# Designing a minibinder against a Caldisphaera SWIM-type domain-containing protein

The site on this SWIM-type domain-containing protein from Caldisphaera posed a problem of mixed chemistry: aliphatic and aromatic side chains, which favor burial, lay among charged ones, which need water or a polar partner. The starting binder had 69 residues and faced it mainly with its second and third helices.

Target: MLSNSKENQKIYEINENSFIEIPSSWSKRVNEIGLSNRFILISKYPELWVYMGKHGDHLILSSKGSPLYCSCKGFRMQIEKRTYKGCSHTYALKIAIKSNRFRDLSGKITISDLNKIIEEIMEMDYSSYLREILVKHEIS

Starting binder: DDEATRRARRLVRRAKRELEEWLEENGDADDEIVRFLLAFLEELDSSSADTGRYGVLARILLRILRFLR

The two are predicted to dock like this:
């Protein structure tokens, strides 16, 4: 069939590390988030991302580009209800990766830096330390 | 970083133990969560010279298990 550079990709069943096809009402928001340049790759092995959101930072774990976990409230509520449909951040990450709309800090931070960022996000939904690192690297 | 690595190893062992206990109690749950947790276990079981980074995975898994209680 002809090469289709657009939208034959669907987020499928969880058993493939994929999420359900996104609701149509989310598509505008997902694209805005995915193209926002708010995704930071902080580790490649394991693959860890931070989404620096308006209402808090979210930690995202992925494997081979497929999101597995997000620390946001929406994803947490799905886990608590024993469902697993994903959140706008996990869908948007696939767009950010595909569009190369992210910053890669994974080769620029130490394990100690990484642990501190993660601790701050998991405890407070915000990492001031990450912002300090980003400022330093924007200057250099 | 020897100390950070030792802490990470302890966290990984604890997370695997708690996951095993959860699966024992909930192993009949045939759902997306079990598949997700098994995929997470595979990531924890990956060999790596950098066990400090896998301490992060252990912390995430322990947090997920709290949401399931």
């Amino acid at each position: 069939m002809l090469s289709n550079s657009k939208e034959n990709q669907k987020i499928y069943e969880i058993n493939e590390n994929s999420f359900i096809e996104i609701p149509s009402s989310w598509s505008k928001r997902v694209n805005e988030i995915g193209l926002s340049n708010r995704f930071i790759l902080i580790s490649k092995y394991p693959e860890l991302w931070v989404y620096m959101g308006k209402h808090g930072d979210h930690l995202i774990l992925s494997s081979k580009g497929s999101p597995l976990y997000c620390s946001c409230k929406g994803f947490r509520m799905q886990i608590e209800k024993r469902t697993y449909k994903g959140c706008s951040h996990t869908y948007a990450l696939k767009i950010a990766i595909k569009s190369n709309r992210f910053r890669d800090l994974s080769g620029k931070i130490t394990i100690s830096d990484l642990n501190k960022i993660i601790e701050e996000i998991m405890e407070m939904d915000y990492s001031s330390y990450l912002r300090e690192i980003l400022v330093k690297h924007e200057i250099s | 970083d020897d100390e950070a690595t030792r802490r990470a190893r302890r966290l990984v062992r604890r997370a695997k133990r708690e996951l095993e206990e959860w699966l024992e109690e909930n192993g009949d749950a045939d759902d997306e969560i079990v598949r997700f947790l098994l995929a997470f276990l595979e990531e924890l079981d990956s060999s790596s010279a950098d066990t400090g980074r896998y301490g992060v995975l252990a912390r995430i898994l322990l947090r997920i298990l709290r949401f399931l209680r």

All structures and effects were computed, not measured by experiment. Each mutant of the binder was built from, and compared with, the best design so far, called the incumbent.

## 1. N26W, E32Y, R59Y

Binder Asn26, Glu32 and Arg59 hydrogen-bonded to target Arg82, the Tyr84 backbone and Asn115, respectively. The mutant's predicted affinity was far lower than the incumbent's. No reliable binding mode emerged, perhaps because bulky rings could not reproduce those polar links.

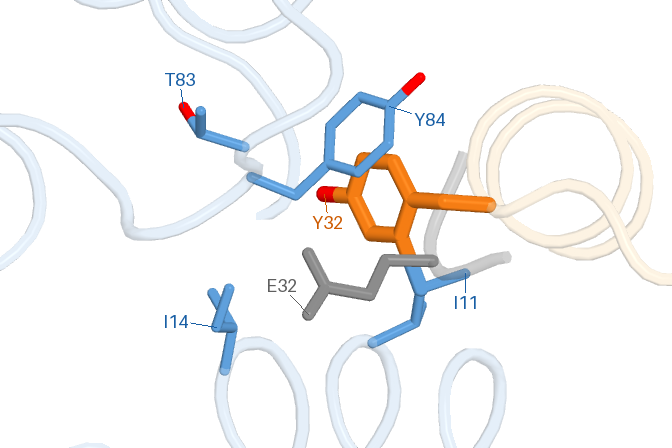
E32Y near target Ile14 and Tyr84, with the old side chain gray, the new one orange and target residues blue. Dashes in these pictures mark polar contacts in a single prediction; the text goes by what most predictions agree on, which may be fewer bonds.

## 2. F36A, F40Y

Binder Phe36 lay against target Leu68, Tyr69 and Tyr84, and Phe40 against Leu61. Modelled engagement with the target faded, and the binder's placement became uncertain. Removing the ring at 36 plausibly left a hydrophobic gap.

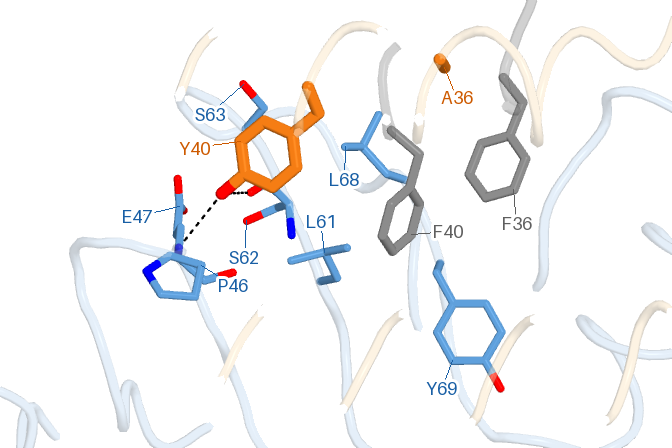
F36A and F40Y near target Leu61, Leu68 and Tyr69.

## 3. E32G, I33L, R63H

Binder Glu32 touched target Tyr84, Ile33 met Ile79 and Arg82, and Arg63 hydrogen-bonded to the Met122 backbone. According to the prediction, these mutations made the binder worse at holding the target. Its position was unresolved; glycine may have loosened helix 2, or histidine fallen short of target Met122.

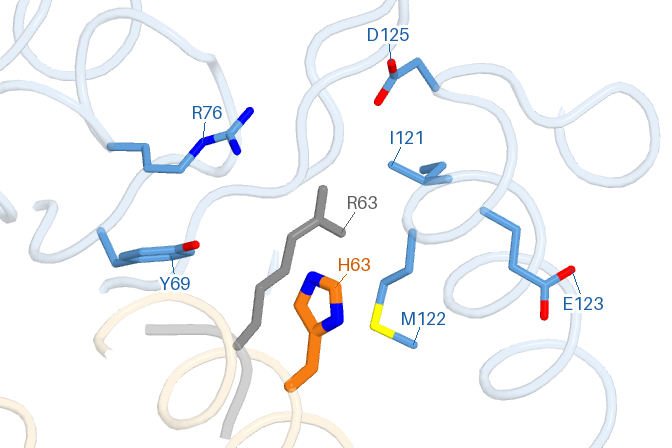
R63H near target Met122 and Glu123.

## 4. E43M, R53Q, R63W

Binder Glu43 hydrogen-bonded to target Ser63, Arg53 rested on Ile111 and Leu114, and Arg63 on Met122. Predicted affinity was higher, and this mutant became the incumbent.

The binder shifted: Met43 reached target Leu68, Gln53 met Tyr45 and Ile111, and Trp63 covered Ser71 and Met122. Binder Ile60 gained target Leu48, while Glu32 lost its hydrogen bond. Uncharged side chains probably suited these largely nonpolar patches, though no mutation was isolated.

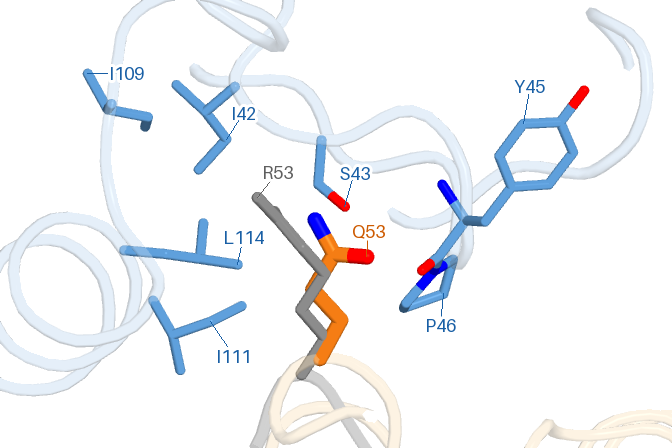
R53Q near target Tyr45, Ile111 and Leu114.

## 5. E42R, Q53R

Binder Glu42 had no lasting contact, while Gln53 touched target Tyr45 and Ile111. Computed engagement faded sharply. Arg42 hydrogen-bonded to target Asn8 and Arg53 to Ser43, but Arg53 left Tyr45. The new bonds may not have repaid the cost of drawing charges out of water.

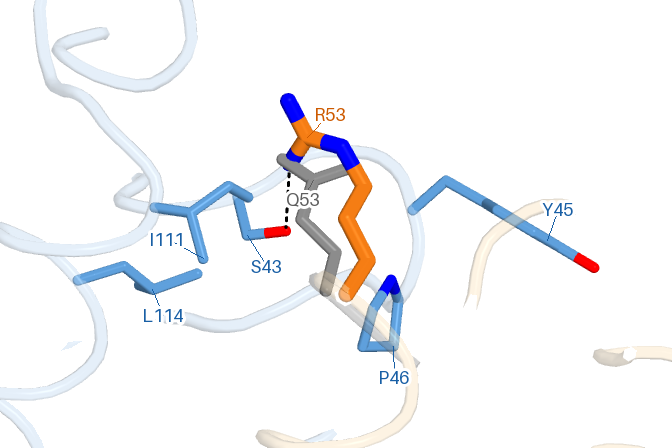
Q53R near target Ser43, Tyr45 and Ile111.

## 6. D30V, R35T, Q53V

Binder Asp30 had no regular partner, Arg35 leaned on target Ile14, and Gln53 on Tyr45 and Ile111. The prediction made this mutant much worse at holding the target, with no trustworthy arrangement. Short, β-branched residues at 35 and 53 may have sacrificed both reach and helix stability.

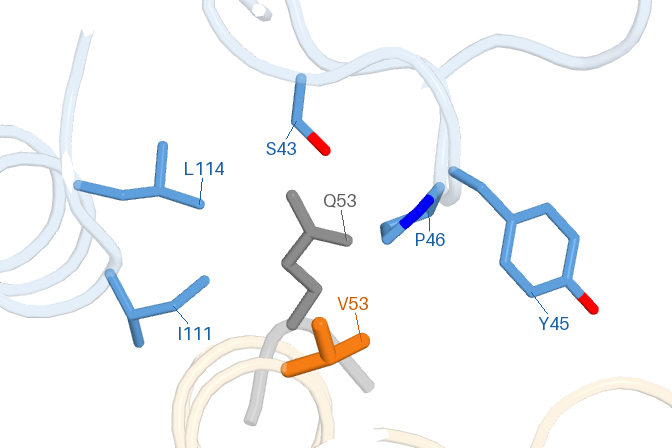
Q53V near target Tyr45, Pro46 and Ile111.

## 7. E32Y, Q53T, I60F

Binder Glu32 touched target Ile14 and Tyr84, Gln53 met Tyr45 and Ile111, and Ile60 nestled among Leu48, Leu59 and Tyr69. Predicted affinity was far lower, and no convincing complex formed. Phenylalanine possibly overfilled the space around position 60.

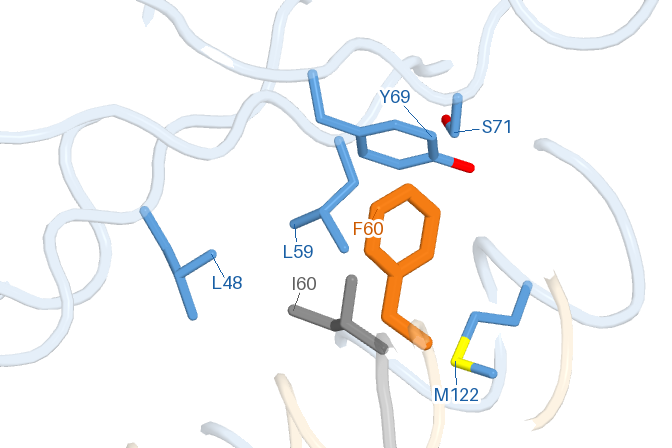
I60F, overlaid on the incumbent's pose, near target Leu48, Leu59 and Tyr69.

## 8. G27D, D31E, R59E

Binder Gly27 had no stable contact and Asp31 grazed target Arg82, while Arg59 hydrogen-bonded to Asn115 and formed a salt bridge with Glu119. Modelled engagement weakened greatly.

None of the new residues held a contact, and the displaced binder lost packing on target Arg82 and Leu48. The likeliest cause was Glu59, which traded attraction to target Glu119 for repulsion.

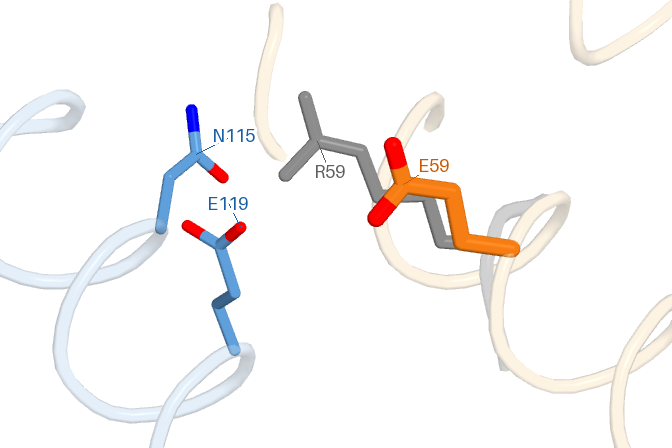
R59E near target Asn115 and Glu119.

## 9. E32H, E42I, R69Y

Binder Glu32 lay on target Ile14 and Tyr84; Glu42 and Arg69 lacked consistent partners. These mutations were predicted to leave the binder much worse at holding the target. It could not be placed reliably, and suspicion fell on position 32, the only established contact changed.

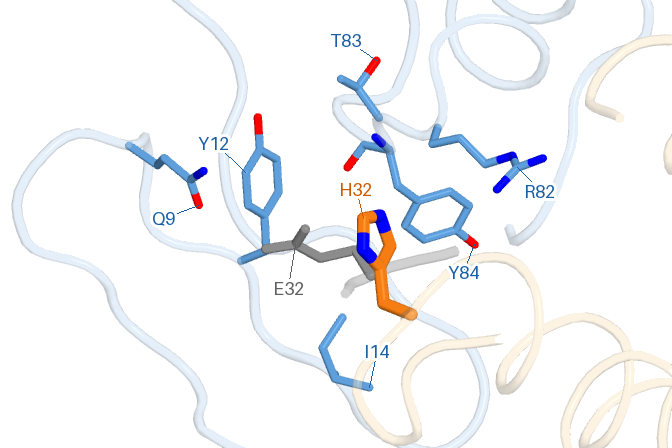
E32H, overlaid on the incumbent's pose, near target Ile14 and Tyr84.

## 10. E32V, R35L, A39Q

Binder Glu32 and Arg35 shared target Ile14, with Glu32 also on Tyr84; Ala39 had no persistent contact. Computed affinity dropped steeply, and the docking was uncertain. This edge of the site may prefer long, polar-tipped side chains to purely greasy ones.

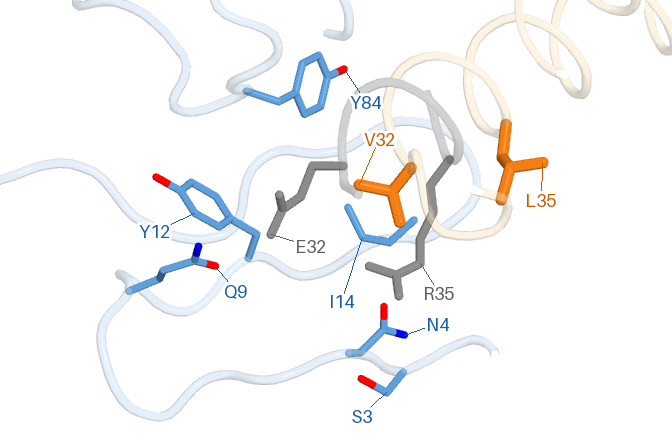
E32V and R35L, overlaid on the incumbent's pose, near target Tyr12, Ile14 and Tyr84.

## 11. D30V, F36E, F67E

Binder Asp30 had no regular partner, Phe36 covered target Leu68, Tyr69 and Tyr84, and Phe67 lay along Arg76 and Glu80. Predicted engagement faded drastically, leaving no credible pose. The glutamates probably placed charge against a nonpolar patch and beside target Glu80.

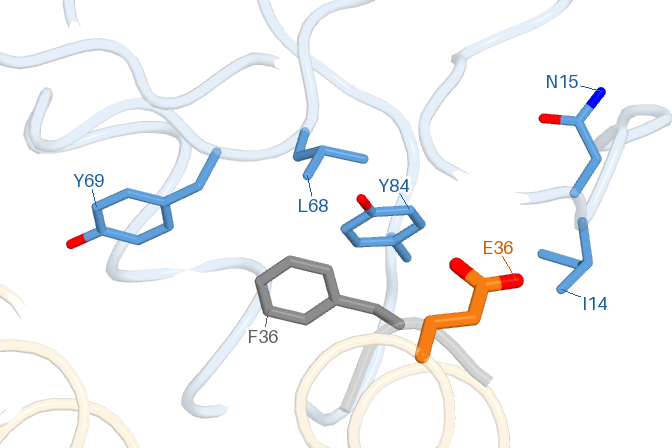
F36E, overlaid on the incumbent's pose, near target Leu68, Tyr69 and Tyr84.

## 12. A29E, F40Y, L44M

Binder Phe40 rested on target Leu61, whereas Ala29 and Leu44 made no lasting contact. According to the prediction, the mutant was better at holding the target, and it became the incumbent.

Tyr40 stayed on target Leu61, Glu29 and Met44 found no steady partners, and a shift took binder Tyr54 off target Tyr45. The contacts did not explain the gain. Tolerance of F40Y here did point to F36A as the liability in mutant 2.

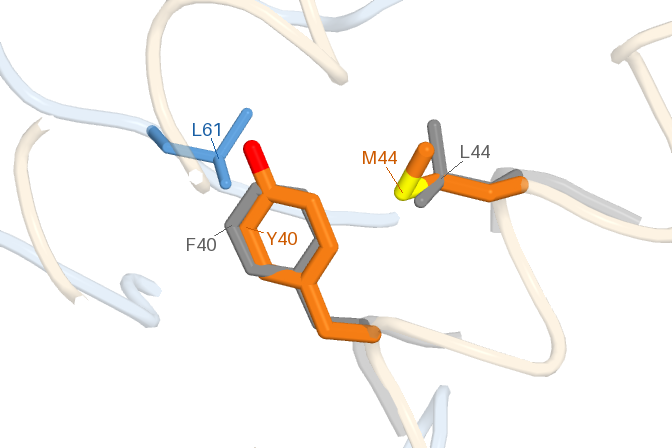
F40Y and L44M with target Leu61.

## 13. N26W, E32Q, I64A

Binder Asn26 hydrogen-bonded to target Arg82, Glu32 touched Tyr84, and Ile64 met Tyr69. Modelled affinity was far lower, without a dependable binding mode. Losing the asparagine's hydrogen bond or the isoleucine's bulk could each have contributed.

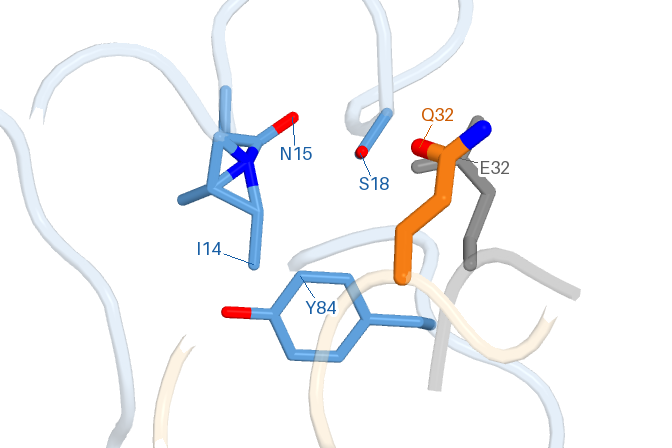
E32Q, overlaid on the incumbent's pose, near target Ile14 and Tyr84.

## 14. E32A, W63F, I64F

Binder Glu32, Trp63 and Ile64 sat against target Tyr84, Met122 and Tyr69, respectively. Computed engagement fell away sharply, and the complex was poorly defined. All three remained or became nonpolar, suggesting that shape mattered beyond hydrophobicity.

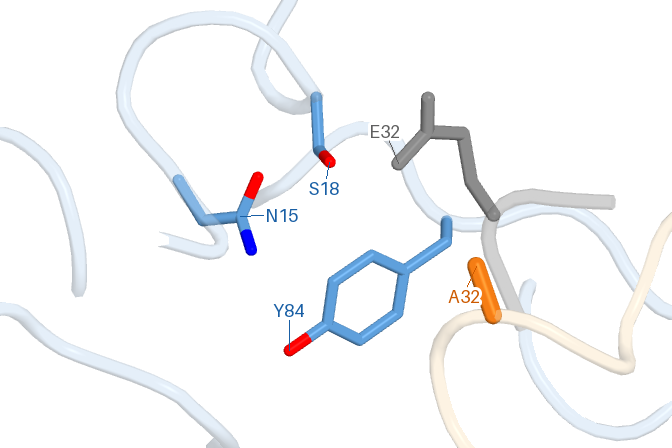
E32A, overlaid on the incumbent's pose, near target Asn15 and Tyr84.

## 15. Q53N, W63R

Binder Gln53 touched target Ile111, and Trp63 covered Met122. The mutations were predicted to make the binder worse at holding the target.

Asn53 hydrogen-bonded to the target Tyr45 backbone and touched Pro46, while Arg63 regained its bond to the Met122 backbone. Binder Ile60, however, lost target Leu48. As in mutant 5, added hydrogen bonds apparently failed to offset lost packing.

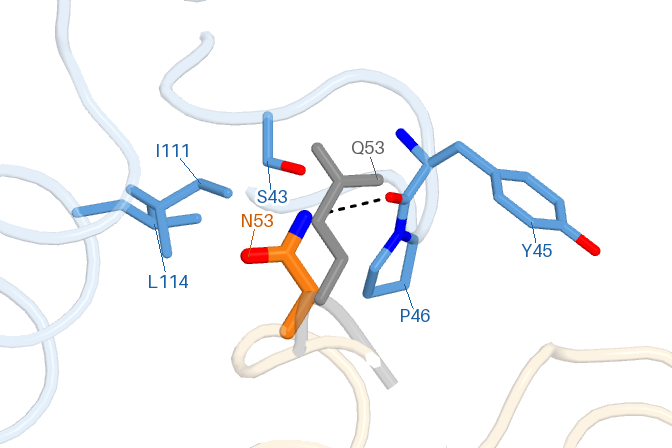
Q53N near target Tyr45, Pro46 and Ile111.

## 16. W63R, F67R

Binder Trp63 lay on target Met122, and Phe67 on Arg76 and Glu80. Predicted affinity was much lower, with no secure placement. Helix 3 had lost two aromatic faces, and Arg67 may have been repelled by target Arg76.

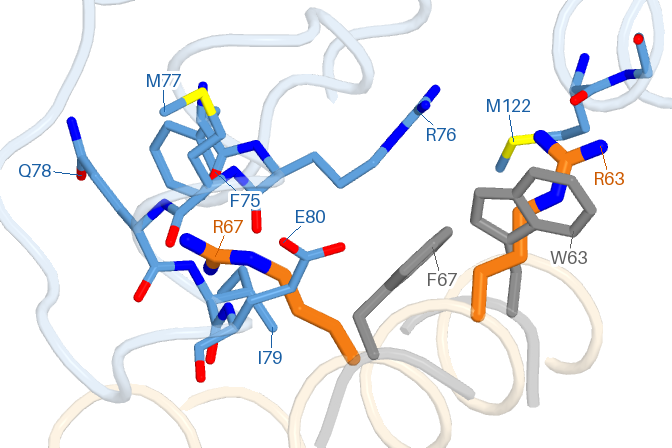
W63R and F67R, overlaid on the incumbent's pose, near target Arg76, Glu80 and Met122.

## 17. T51I, G52L

Binder Thr51 and Gly52, early in helix 3, had no sustained target contact. Modelled engagement intensified, and the mutant became the incumbent.

Ile51 remained without a partner, but Leu52 took over target Ile111 from Gln53, which now hydrogen-bonded to the Tyr45 backbone. Binder Val56 exchanged target Ile118 for Pro46, and Asn26 gained packing on Arg82. Leucine plausibly added hydrophobic cover and steadied the helix, though Ile51 may also have helped.

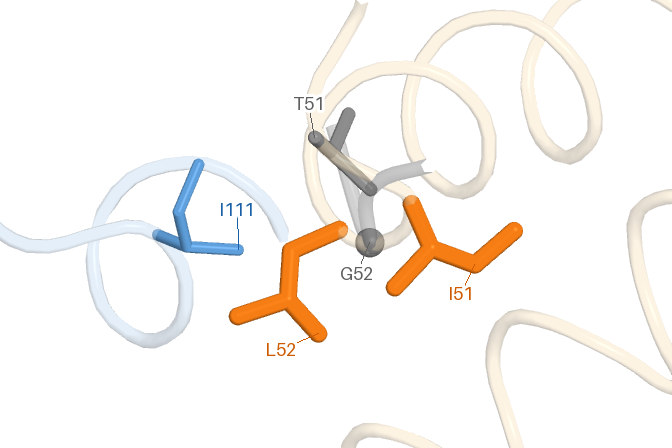
G52L and T51I with target Ile111.

## 18. E32T, I64L, F67L

Binder Glu32 touched target Tyr84, Ile64 met Tyr69, and Phe67 lay on Arg76. The prediction left this mutant far worse at holding the target, and its pose was doubtful. Leucine may have matched neither isoleucine's branching nor phenylalanine's flat face, although E32T confounded that reading.

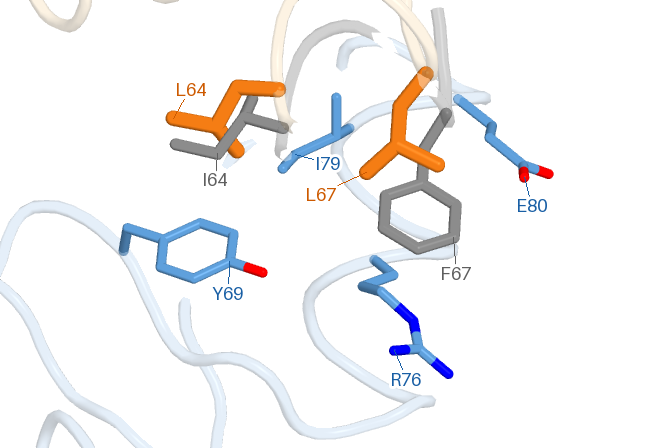
I64L and F67L near target Tyr69, Arg76 and Ile79.

## 19. F36M, E42L, A49L

Binder Phe36 bridged target Leu68 and Tyr84, Glu42 brushed Lys10 and Ile11, and Ala49 touched Tyr45. Computed affinity was far lower.

Leu42 reached target Tyr12 and Leu49 stayed on Tyr45, but Met36 kept only Tyr84. Packing on target Arg82, Asn115 and Ile118 also diminished. A flexible methionine perhaps could not brace the interface as the ring had.

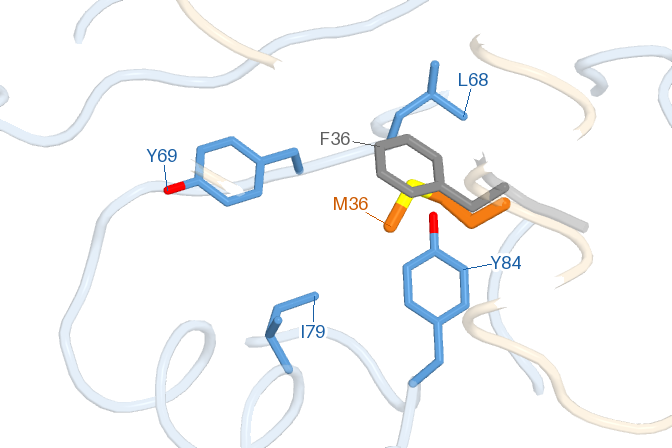
F36M near target Leu68 and Tyr84.

## The resulting design

Mutant 17 was the best overall, carrying A29E, F40Y, E43M, L44M, T51I, G52L, R53Q and R63W. Its interface was confidently modelled, and its predicted binding was far better than the starting design's.

Final binder: DDEATRRARRLVRRAKRELEEWLEENGDEDDEIVRFLLAYLEMMDSSSADILQYGVLARILLWILRFLR

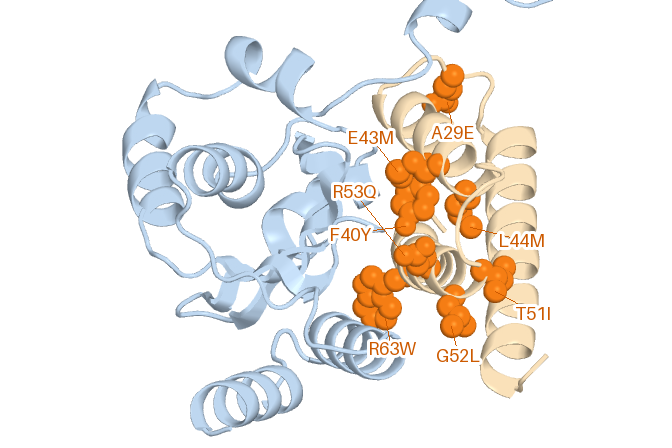
The final complex, with the target pale blue, the binder pale orange and side chains that differ from the start as orange spheres.

## What this target wants

The predictions favored a well-fitted hydrophobic face, though mutations always came in groups, so individual preferences remained inferences. On binder helix 2, that meant phenylalanine at 36 against target Leu68 and Tyr84, an aromatic at 40 on Leu61, and methionine at 43 on Leu68. On helix 3, it meant leucine at 52 on target Ile111, isoleucines at 60 and 64 around Tyr69, tryptophan at 63 on Met122, and phenylalanine at 67 on Arg76.

The favored polar residues were binder Asn26 at target Arg82, Gln53 at the Tyr45 backbone, and Arg59 at Asn115 and Glu119. Every mutant replacing binder Glu32, beside target Tyr84, fared worse.

The predictions argued against reversing the charge at 59, removing the rings at 36 or 67, reshaping 60 or 64, and trading close packing for extra hydrogen bonds.